The binder covered a face of the target built mainly from neighbouring helices, with a loop contributing at the edges. The middle of this face was aromatic and greasy, and its rim was largely polar and charged, rich in lysine. The target was a bacterial RiboL-PSP-HEPN domain-containing protein, and the sequence used may be one domain of it.

Target sequence: MKKDYSERSDLEKIKSNWNKVNGLYERKEWSTVILRASTSVELSANLVIRNELQNNKNNDSDFVSHLLIWANGIRGKFDKLLIPIFKGSDFEKELKKLNTKAQNINQERNSIAHSGQFKEKSTAEKIIKESQLIIETLIKQYHKDFELKKILEK

The binder was a nanobody, a single antibody domain that reaches its target mostly through three loops, CDR1 to CDR3. Its residues are numbered sequentially along the chain, not by an antibody scheme.

Starting binder sequence: QVQLVESGGGSVQPGGSLRLSCVVSGYTFSNYYIGWFRQVPGKGLEWVSGIFPEDGSAYYADSVKGRFTISQDNAKNTVYLQMNSLKPEDTAMYYCAALDLRGSLRDLFQYWGKGTQVTVSS

Structure prediction before any mutation:
């Protein structure tokens, strides 16, 4: 009997979503690229938050899960959880640099999801580049060999 | 400095109800997420429920969902845990704890009450 998707590791979910971004880019579906890339960023934030709060601080899974619901979206995850978790650490500065990009990704995603705005290739390519940087920077904290498929060759 | 005082524990029969109170004193009650935790002797702490200060959003562990209700009274600086349909497995020492959501999360819960005992038995 096949296991459902909810049983896969968070890393598998991130890679699966990124493969879909690549396919959407090849089909020139610019707005959908942005939506799917933003999902991959949020999943990467979730992974870091769970590692820090469940694994490193030994909190209950249910406790961490409700914080993730409360800190909704990429903006919520960065502002309410990631940056405060790493406050005073070396990684905090890196997170603040990434946060500018994360807010841009969140804004582009919201304009599509809530306003139906049309997006162009150049915007989709910027979001792919920023999303890959964020995802790899976050995940490499725990999986140093982690790499996403390169979508933009140049 | 933030202080938390729990009350309302006691002994009840299975299926009974109790209401716990957590009175929070200190500088700014409205800045704190308040969580209820419980501990059975020889076991670790278990998160039970929590309430967010900004909008009063309430969350529950799966083991108590549908039976327990968390609420707050900002005028009294108090968080309540209404416990209905109590089971023997709910027997534990219950603690409230405060988390400052506007600050660092490196030291999650720095402020804890001393606990109130809940015993569910025939």
């Amino acid at each position: 009997m096949k296991k459902d998707y909810s049983e896969r590791s968070d890393l598998e979910k991130i890679k699966s979503n990124w493969n879909k971004v690549n396919g959407l880019y090849e089909r020139k579906e610019w707005s959908t690229v942005i939506l799917r890339a933003s999902t991959s960023v949020e999943l990467s934030a979730n992974l870091v938050i769970r590692n820090e709060l469940q694994n490193n601080k030994n909190n209950d899974s249910d406790f961490v899960s409700h914080l993730l619901i409360w800190a909704n979206g990429i903006r919520g995850k960065f502002d309410k959880l990631l940056i405060p978790i790493f406050k005073g650490s070396d990684f905090e500065k890196e997170l603040k640099k990434l946060n500018t990009k994360a807010q841009n990704i969140n804004q582009e995603r919201n304009s599509i999801a809530h306003s139906g705005q049309f997006k162009e290739k150049s915007t989709a390519e910027k979001i792919i580049k920023e999303s890959q940087l964020i995802i790899e920077t976050l995940i490499k904290q725990y999986h140093k060999d982690f790499e996403l498929k390169k979508i933009l060759e140049k | 400095q933030v202080q938390l005082v729990e009350s309302g524990g006691g002994s009840v029969q299975p299926g009974g109800s109790l209401r716990l109170s957590c009175v929070v004193s200190g500088y700014t009650f409205s800045n704190y997420y308040i969580g209820w935790f419980r501990q059975v002797p020889g076991k670790g702490l278990e998160w039970v429920s929590g309430i967010f200060p900004e909008d009063g959003s309430a969350y529950y562990a799966d083991s108590v969902k549908g039976r327990f209700t968390i609420s707050q009274d900002n005028a009294k600086n108090t968080v309540y845990l209404q416990m209905n349909s109590l089971k023997p497995e709910d027997t534990a020492m219950y603690y409230c704890a405060a988390l400052d959501l506007r600050g660092s999360l490196r030291d999650l819960f720095q402020y804890w009450g001393k606990g109130t005992q809940v015993t569910v038995s025939s």

Everything said here about structure and binding came out of computer models; none of it was measured.

In the starting complex, the binder's Y33 (CDR1) lay against the target's F63 and H66 and hydrogen-bonded to H66. F52 (CDR2) rested on H66, L67 and W70, while the framework residue W47 covered D60, D62, F63 and H66. CDR3 supplied the rest: L101 met W70, L105 sat among L81, P84 and I85, R106 reached K57 and K87, and F109 lay on F63. Each mutation below was made in the working design, meaning the best version so far, and was carried forward only if it was predicted to improve on it.

## Candidate 1: Y59Q

Y59, in the binder's CDR2, lay against the target's H66 and I69. The mutation replaced this large aromatic side chain with a smaller, polar one.

The modeled complex suggested that Y59Q, versus the working design, tightened binding to the target. The mutation was carried forward.

Q59 contacted D62 and H66. Nearby, the binder's S57 gained hydrogen bonds to H66 from both its backbone and its side chain, while W47 lost its backbone hydrogen bond to D60 and its contact with H66. The smaller side chain may simply have suited this spot better than a bulky ring.

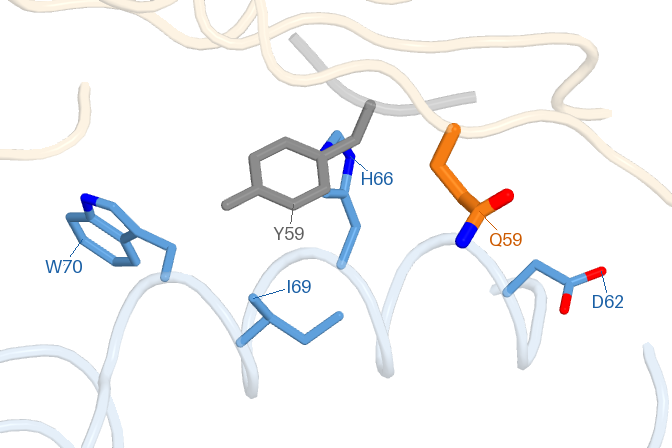
Close-up of Y59Q with the old side chain in gray, the new one in orange and the target's D62, H66, I69 and W70 in blue. These views use one predicted model apiece and draw its polar contacts as dashes; some don't hold up in repeat predictions, and the text doesn't count them.

## Candidate 2: L108G

L108, in CDR3, made only light contact with the target's L53, N59 and F63. Glycine removed its side chain altogether.

Now, when it came to L108G, predicted binding to the target got worse. The working design kept L108.

G108 had no lasting contact with the target. The likely reason is the loss of a greasy side chain, even one that had touched its neighbours lightly.

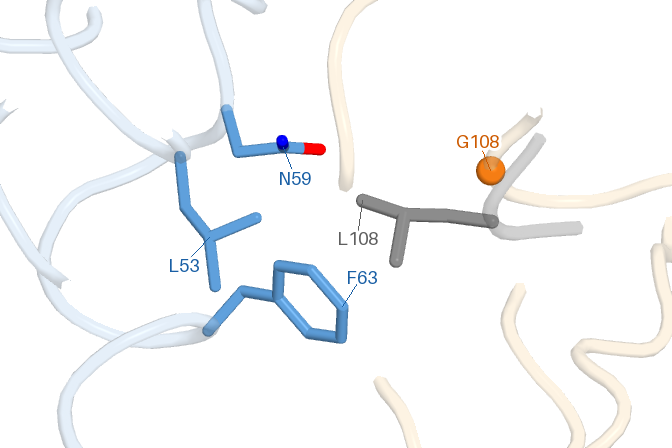
Close-up of L108G beside the target's L53, N59 and F63.

## Candidate 3: S104I

S104, in CDR3, sat against the target's K87. The mutation exchanged a small polar side chain for a larger, greasy one.

With S104I in place, the working design was predicted to remain much the better binder of the target. S104 was therefore retained.

I104 still contacted K87, and the binder's L108 gained contact with F63, so the contacts did not account for so large a drop. A greasy side chain is, however, a poor chemical match for a charged lysine, which may have contributed.

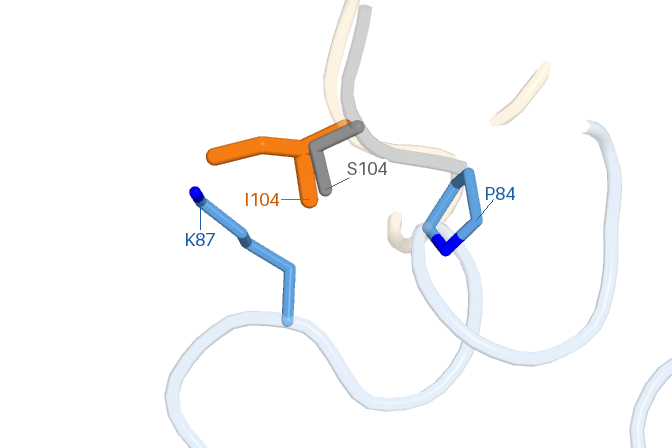
Close-up of S104I near the target's P84 and K87.

## Candidate 4: L101I and F109W

Both mutations fell in CDR3. L101 rested on the target's W70, and F109 lay against F63.

The binder was changed by L101I and F109W together, and what followed for predicted binding was enhancement. Both mutations entered the working design.

I101 kept the contact with W70. W109 stayed on F63 and added a hydrogen bond to N59. Elsewhere, R106 gained contact with F86, and L108 with K57. Tryptophan can offer both an aromatic surface and a hydrogen bond, which plausibly helped, but this candidate alone could not divide the gain between the two mutations.

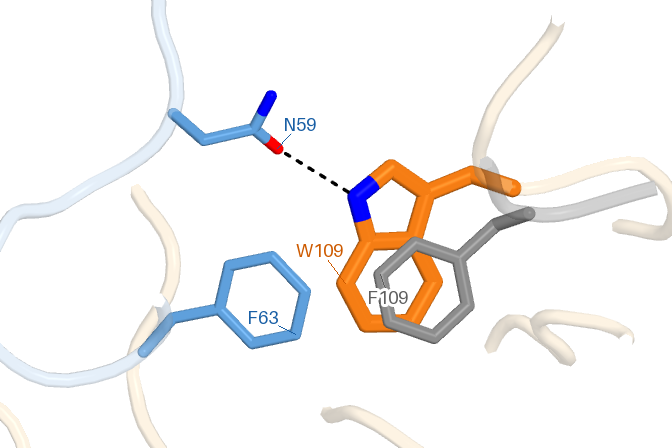
Close-up of F109W with the target's N59 and F63.

## Candidate 5: L105V and W109Y

L105, in CDR3, sat among the target's L81, P84 and I85 and shared a backbone-to-backbone hydrogen bond with P84. W109 covered F63 and hydrogen-bonded to N59.

With L105V and W109Y made together, predicted binding to the target went down sharply. Neither was kept.

The model did not place this variant reliably, so no new contacts could be described. Valine is smaller than leucine and may have filled the greasy site less well, but the effects of the two mutations could not be separated.

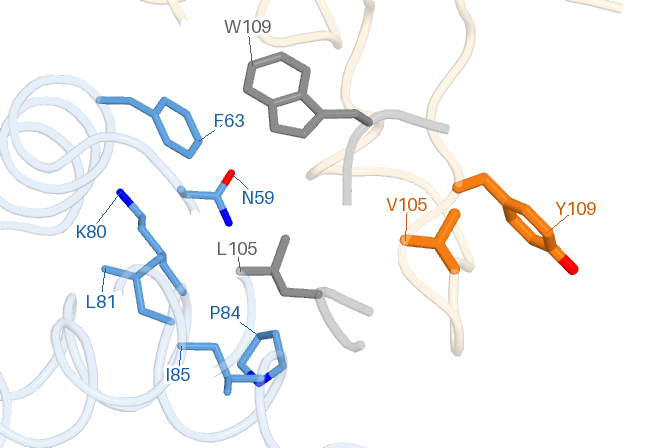
Close-up of L105V and W109Y laid onto the earlier design's pose, with the target's N59, F63, K80, L81, P84 and I85.

## Candidate 6: R106K

R106, in CDR3, made a backbone hydrogen bond to the target's K57, although its positive charge lay close to that lysine's own. Its side chain also contacted I85, F86 and K87 and hydrogen-bonded to the backbone of K87.

When R106K was introduced into the working design, predicted binding to the target held about steady. R106 stayed in place.

K106 retained only the backbone hydrogen bond to K57. The side-chain contacts were lost at no clear predicted cost, perhaps because lysine preserved the positive charge.

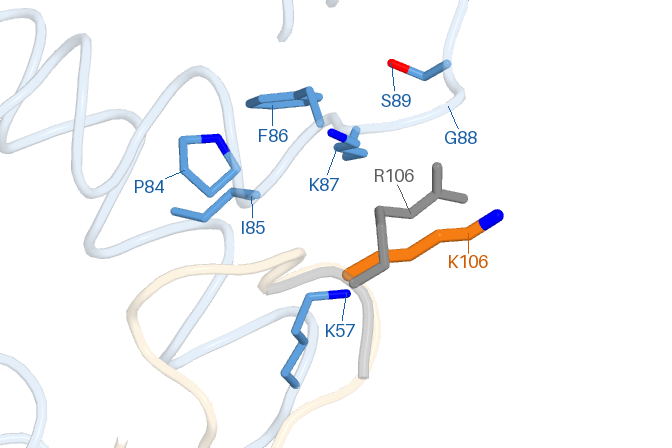
Close-up of R106K among the target's K57, P84, I85, F86, K87, G88 and S89.

## Candidate 7: Y33A and S104P

Y33, in CDR1, lay on the target's F63 and H66 and hydrogen-bonded to H66. S104, in CDR3, contacted K87.

The modeled complex suggested that Y33A with S104P, versus the working design, loosened binding to the target severely. Both original residues were retained.

The model gave no dependable placement for the pair. Alanine has neither the ring nor the hydroxyl group of tyrosine, which could explain part of the loss, but S104P may also have contributed.

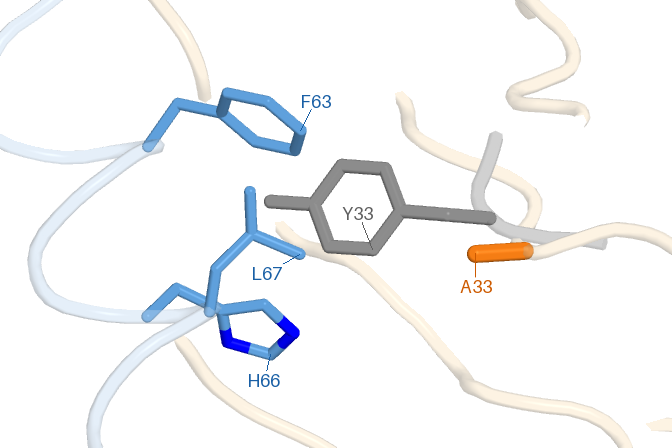
Close-up of Y33A beside the target's F63, H66 and L67.

## Candidate 8: L105E and R106D

L105 occupied the greasy site formed by the target's L81, P84 and I85, with its backbone bonded to that of P84. Next to it, R106 engaged K57, I85, F86 and K87.

Now, when it came to L105E with R106D, predicted binding to the target got far worse. The working design was left unchanged.

Again, no trustworthy pose emerged. An acidic side chain at position 105 would have brought charge to a greasy site, a likely penalty, though the share belonging to R106D remained unknown.

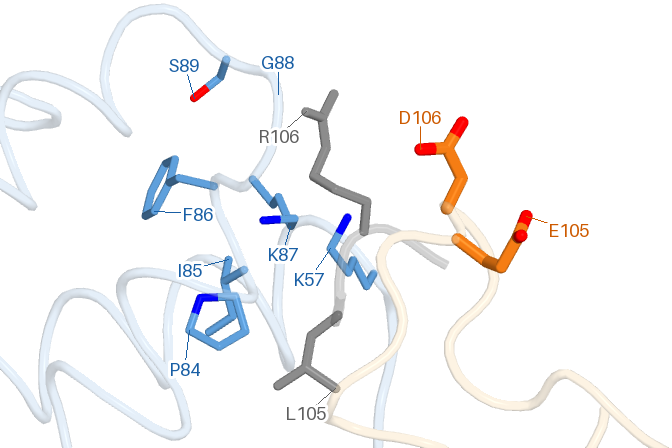
Close-up of R106D and L105E laid onto the earlier design's pose, with the target's K57, P84, I85, F86, K87, G88 and S89.

## Candidate 9: Q59S

Q59, the CDR2 residue introduced earlier, contacted the target's D62 and H66. Serine is shorter but also polar.

With Q59S in place, the working design was predicted to be roughly matched as a binder of the target. Q59 was kept.

S59 stayed against H66, and its side chain hydrogen-bonded to the backbone of D62. That new bond may have offset the loss of side-chain length.

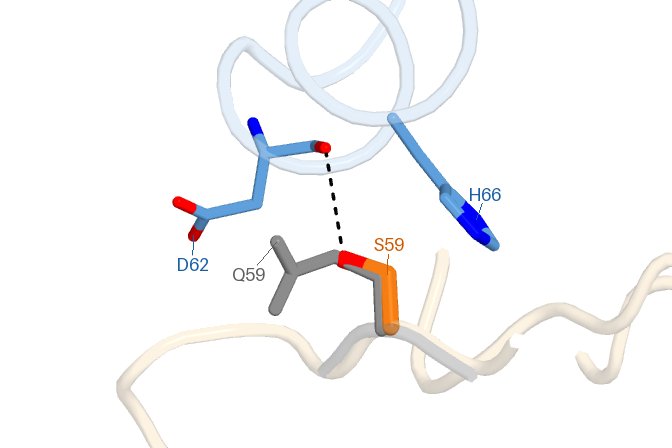
Close-up of Q59S with the target's D62 and H66.

## Candidate 10: L99A and W109F

L99 and W109, both in CDR3, lay against the target's F63, and W109 also hydrogen-bonded to N59.

The binder was changed by L99A and W109F, and what followed for predicted binding was severe impairment. Both original residues remained.

A99 had no lasting contact with the target. F109 still covered F63 but lost the bond to N59. L108 moved onto F63, whereas Q59 lost D62, and R106 lost its packing against F86 and K87. Less greasy and aromatic surface around F63 probably mattered, though the pair did not show which mutation cost more.

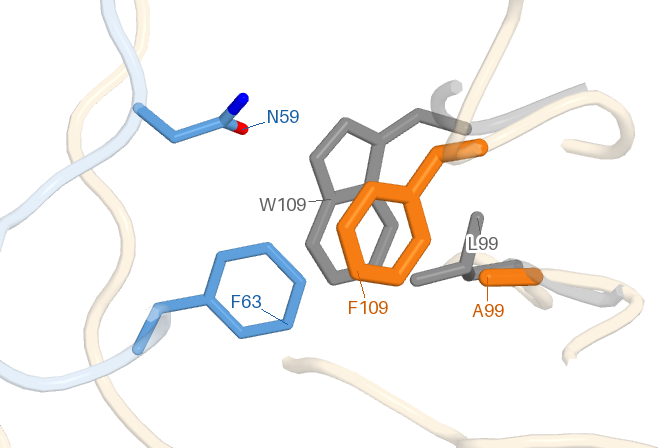
Close-up of W109F and L99A around the target's N59 and F63.

## Candidate 11: R102N

R102, in CDR3, had no lasting contact with the target. The mutation removed a positive charge and shortened the side chain.

With R102N made in this binder, predicted binding to the target stayed about where it was. R102 was retained.

N102 also made no lasting contact, which fits the small effect: neither side chain appeared to take part in the interface.

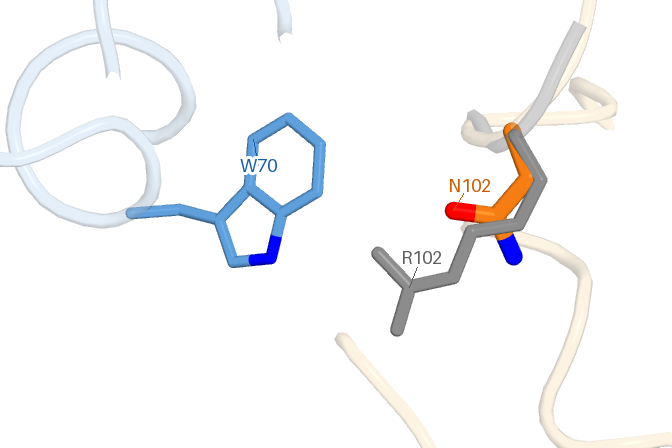
Close-up of R102N near the target's W70.

## Candidate 12: Q59M

Q59 again contacted the target's D62 and H66. Methionine is similar in size but not polar in the same way.

When Q59M was introduced into the working design, predicted binding to the target held about steady. Q59 was kept.

M59 contacted the same two residues. The similar size of the side chains may explain the result, and it suggests that polarity was not essential here.

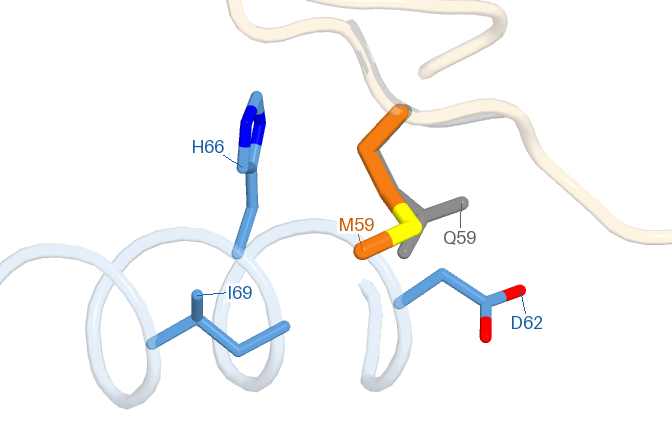
Close-up of Q59M beside the target's D62, H66 and I69.

## Candidate 13: Y33Q and L108I

Y33 covered the target's F63 and H66 and hydrogen-bonded to H66. L108, in CDR3, now rested on K57.

The modeled complex suggested that Y33Q with L108I, versus the working design, greatly loosened binding to the target. Neither was carried forward.

No reliable pose was available. Glutamine is polar but lacks tyrosine's aromatic ring, a plausible source of loss; the part played by L108I could not be isolated.

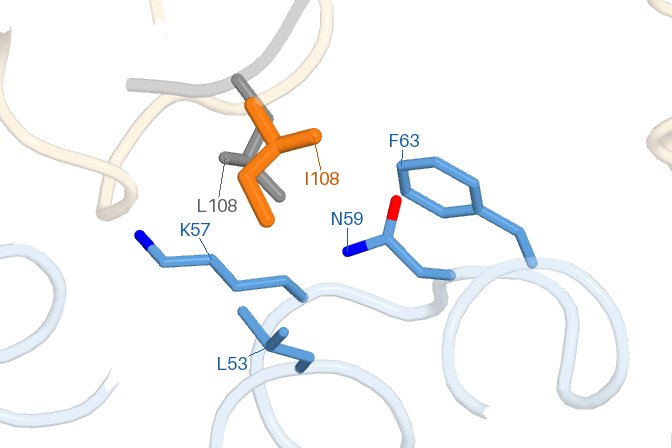
Close-up of L108I with the target's L53, K57, N59 and F63.

## Candidate 14: I51V and F52R

Both mutations fell in CDR2. I51 touched the target's H66 only lightly, while F52 lay across H66, L67 and W70.

Now, when it came to I51V with F52R, predicted binding to the target got much worse. The working design kept I51 and F52.

The model could not settle on a pose. Replacing an aromatic ring with a charged side chain beside L67 and W70 was probably unfavourable, but the two mutations were not tested separately.

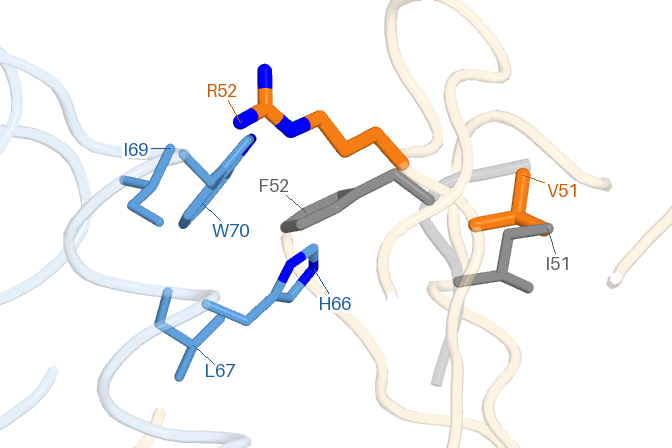
Close-up of F52R and I51V against the target's H66, L67, I69 and W70.

## Candidate 15: L105W and R106M

L105 sat among the target's L81, P84 and I85 and bonded through its backbone to P84. R106 reached K57, I85, F86 and K87.

With L105W and R106M in place, the working design was predicted to remain the better binder of the target. Both mutations were set aside.

W105 gained contact with L67 and W70 and a side-chain hydrogen bond to the backbone of K80, but the backbone bond to P84 was gone. M106 contacted only K57. The lost hydrogen bonds may have outweighed the added aromatic surface, though the two effects remained entangled.

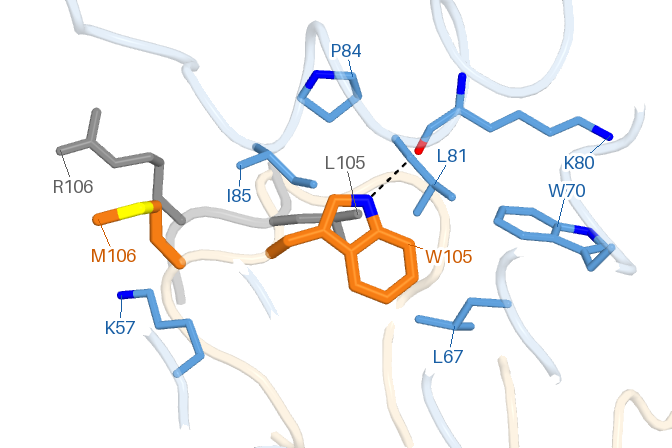
Close-up of L105W and R106M with the target's K57, L67, W70, K80, L81, P84 and I85.

## Candidate 16: Y33D and S104T

Y33 lay on the target's F63 and H66, with a hydrogen bond to H66, and S104 contacted K87.

The binder was changed by Y33D and S104T, and what followed for predicted binding was marked impairment. Y33 and S104 were retained.

No confident placement was obtained. Aspartate supplied a charge where an aromatic ring had faced F63, which may have been costly, but S104T could not be ruled out as a contributor.

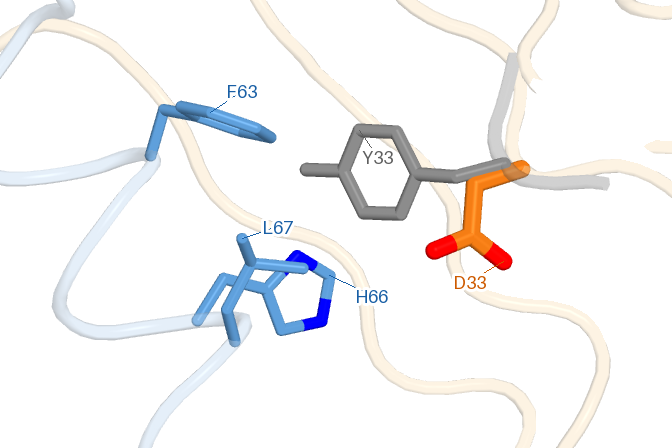
Close-up of Y33D laid onto the earlier design's pose, with the target's F63, H66 and L67.

## Candidate 17: L108Y

L108 rested on the target's K57. Tyrosine brought a larger, aromatic side chain with a hydroxyl group.

With L108Y made in this binder, predicted binding to the target went down sharply. L108 was kept.

Y108 contacted L53, K57, N59 and F63 and hydrogen-bonded to N59, while R106 lost F86. On paper Y108 was the better connected residue, so the contacts did not explain the result.

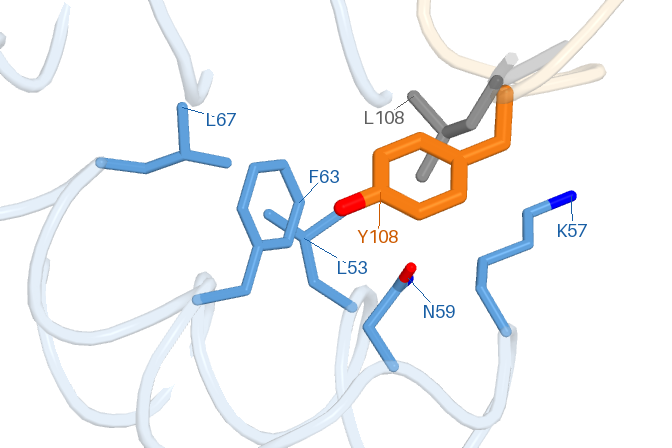
Close-up of L108Y among the target's L53, K57, N59, F63 and L67.

## Candidate 18: I101L

I101, introduced earlier alongside W109, rested on the target's W70. This mutation restored the original leucine while leaving W109 in place.

When I101L was introduced into the working design, predicted binding to the target held about steady. I101 was retained.

L101 kept the contact with W70, as expected of two greasy side chains of equal size. Because leucine did about as well here, the earlier paired gain probably came mostly from F109W.

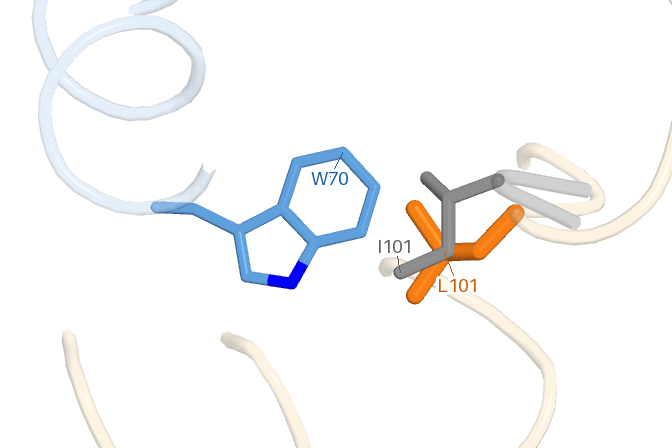
Close-up of I101L against the target's W70.

## The final design

The best design overall carried Y59Q, L101I and F109W, and was predicted to bind far better than the starting binder.

Final binder sequence: QVQLVESGGGSVQPGGSLRLSCVVSGYTFSNYYIGWFRQVPGKGLEWVSGIFPEDGSAQYADSVKGRFTISQDNAKNTVYLQMNSLKPEDTAMYYCAALDIRGSLRDLWQYWGKGTQVTVSS

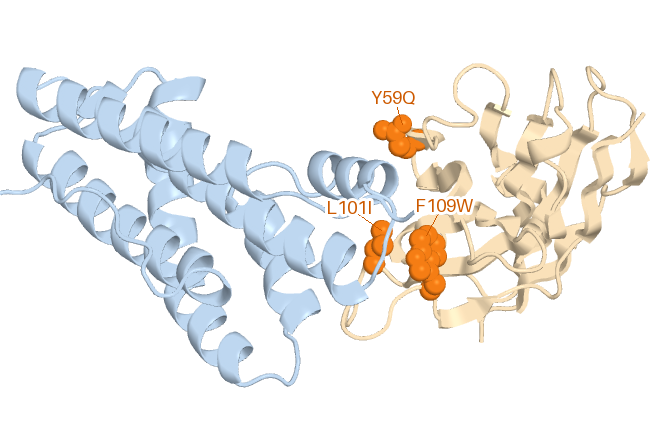
The whole final complex, with the target in pale blue, the binder in pale orange and the side chains that differ from the start shown as orange spheres.

## What this target wants from a binder

The predictions favored an aromatic and greasy centre. Around the target's F63 and H66, they favored tyrosine at binder position 33 and tryptophan at 109, the latter also bonding to N59. Alanine, glutamine and aspartate at 33 all accompanied large predicted losses, but always alongside a second mutation. L99 also covered F63, and its only replacement was likewise tested in a pair.

Toward the target's W70, F52 supplied an aromatic surface, and position 101 accepted either leucine or isoleucine. L105 suited the site formed by L81, P84 and I85; valine, glutamate and tryptophan there all belonged to less favorable pairs, so leucine is the cautious choice, not a proven requirement.

At position 59, glutamine, serine and methionine were predicted to perform about equally, and glutamine better than tyrosine, so a bulky ring is best avoided there. Position 108 favored leucine over both glycine and tyrosine. Position 104, beside K87, favored a small serine over isoleucine. At 106, arginine and lysine were predicted to be nearly equivalent, which makes a positive charge a reasonable default even close to K57. Position 102 appeared free to vary, at least to asparagine.

Finally, added contacts were not a dependable guide: L108Y gained several and was still predicted to bind far less well.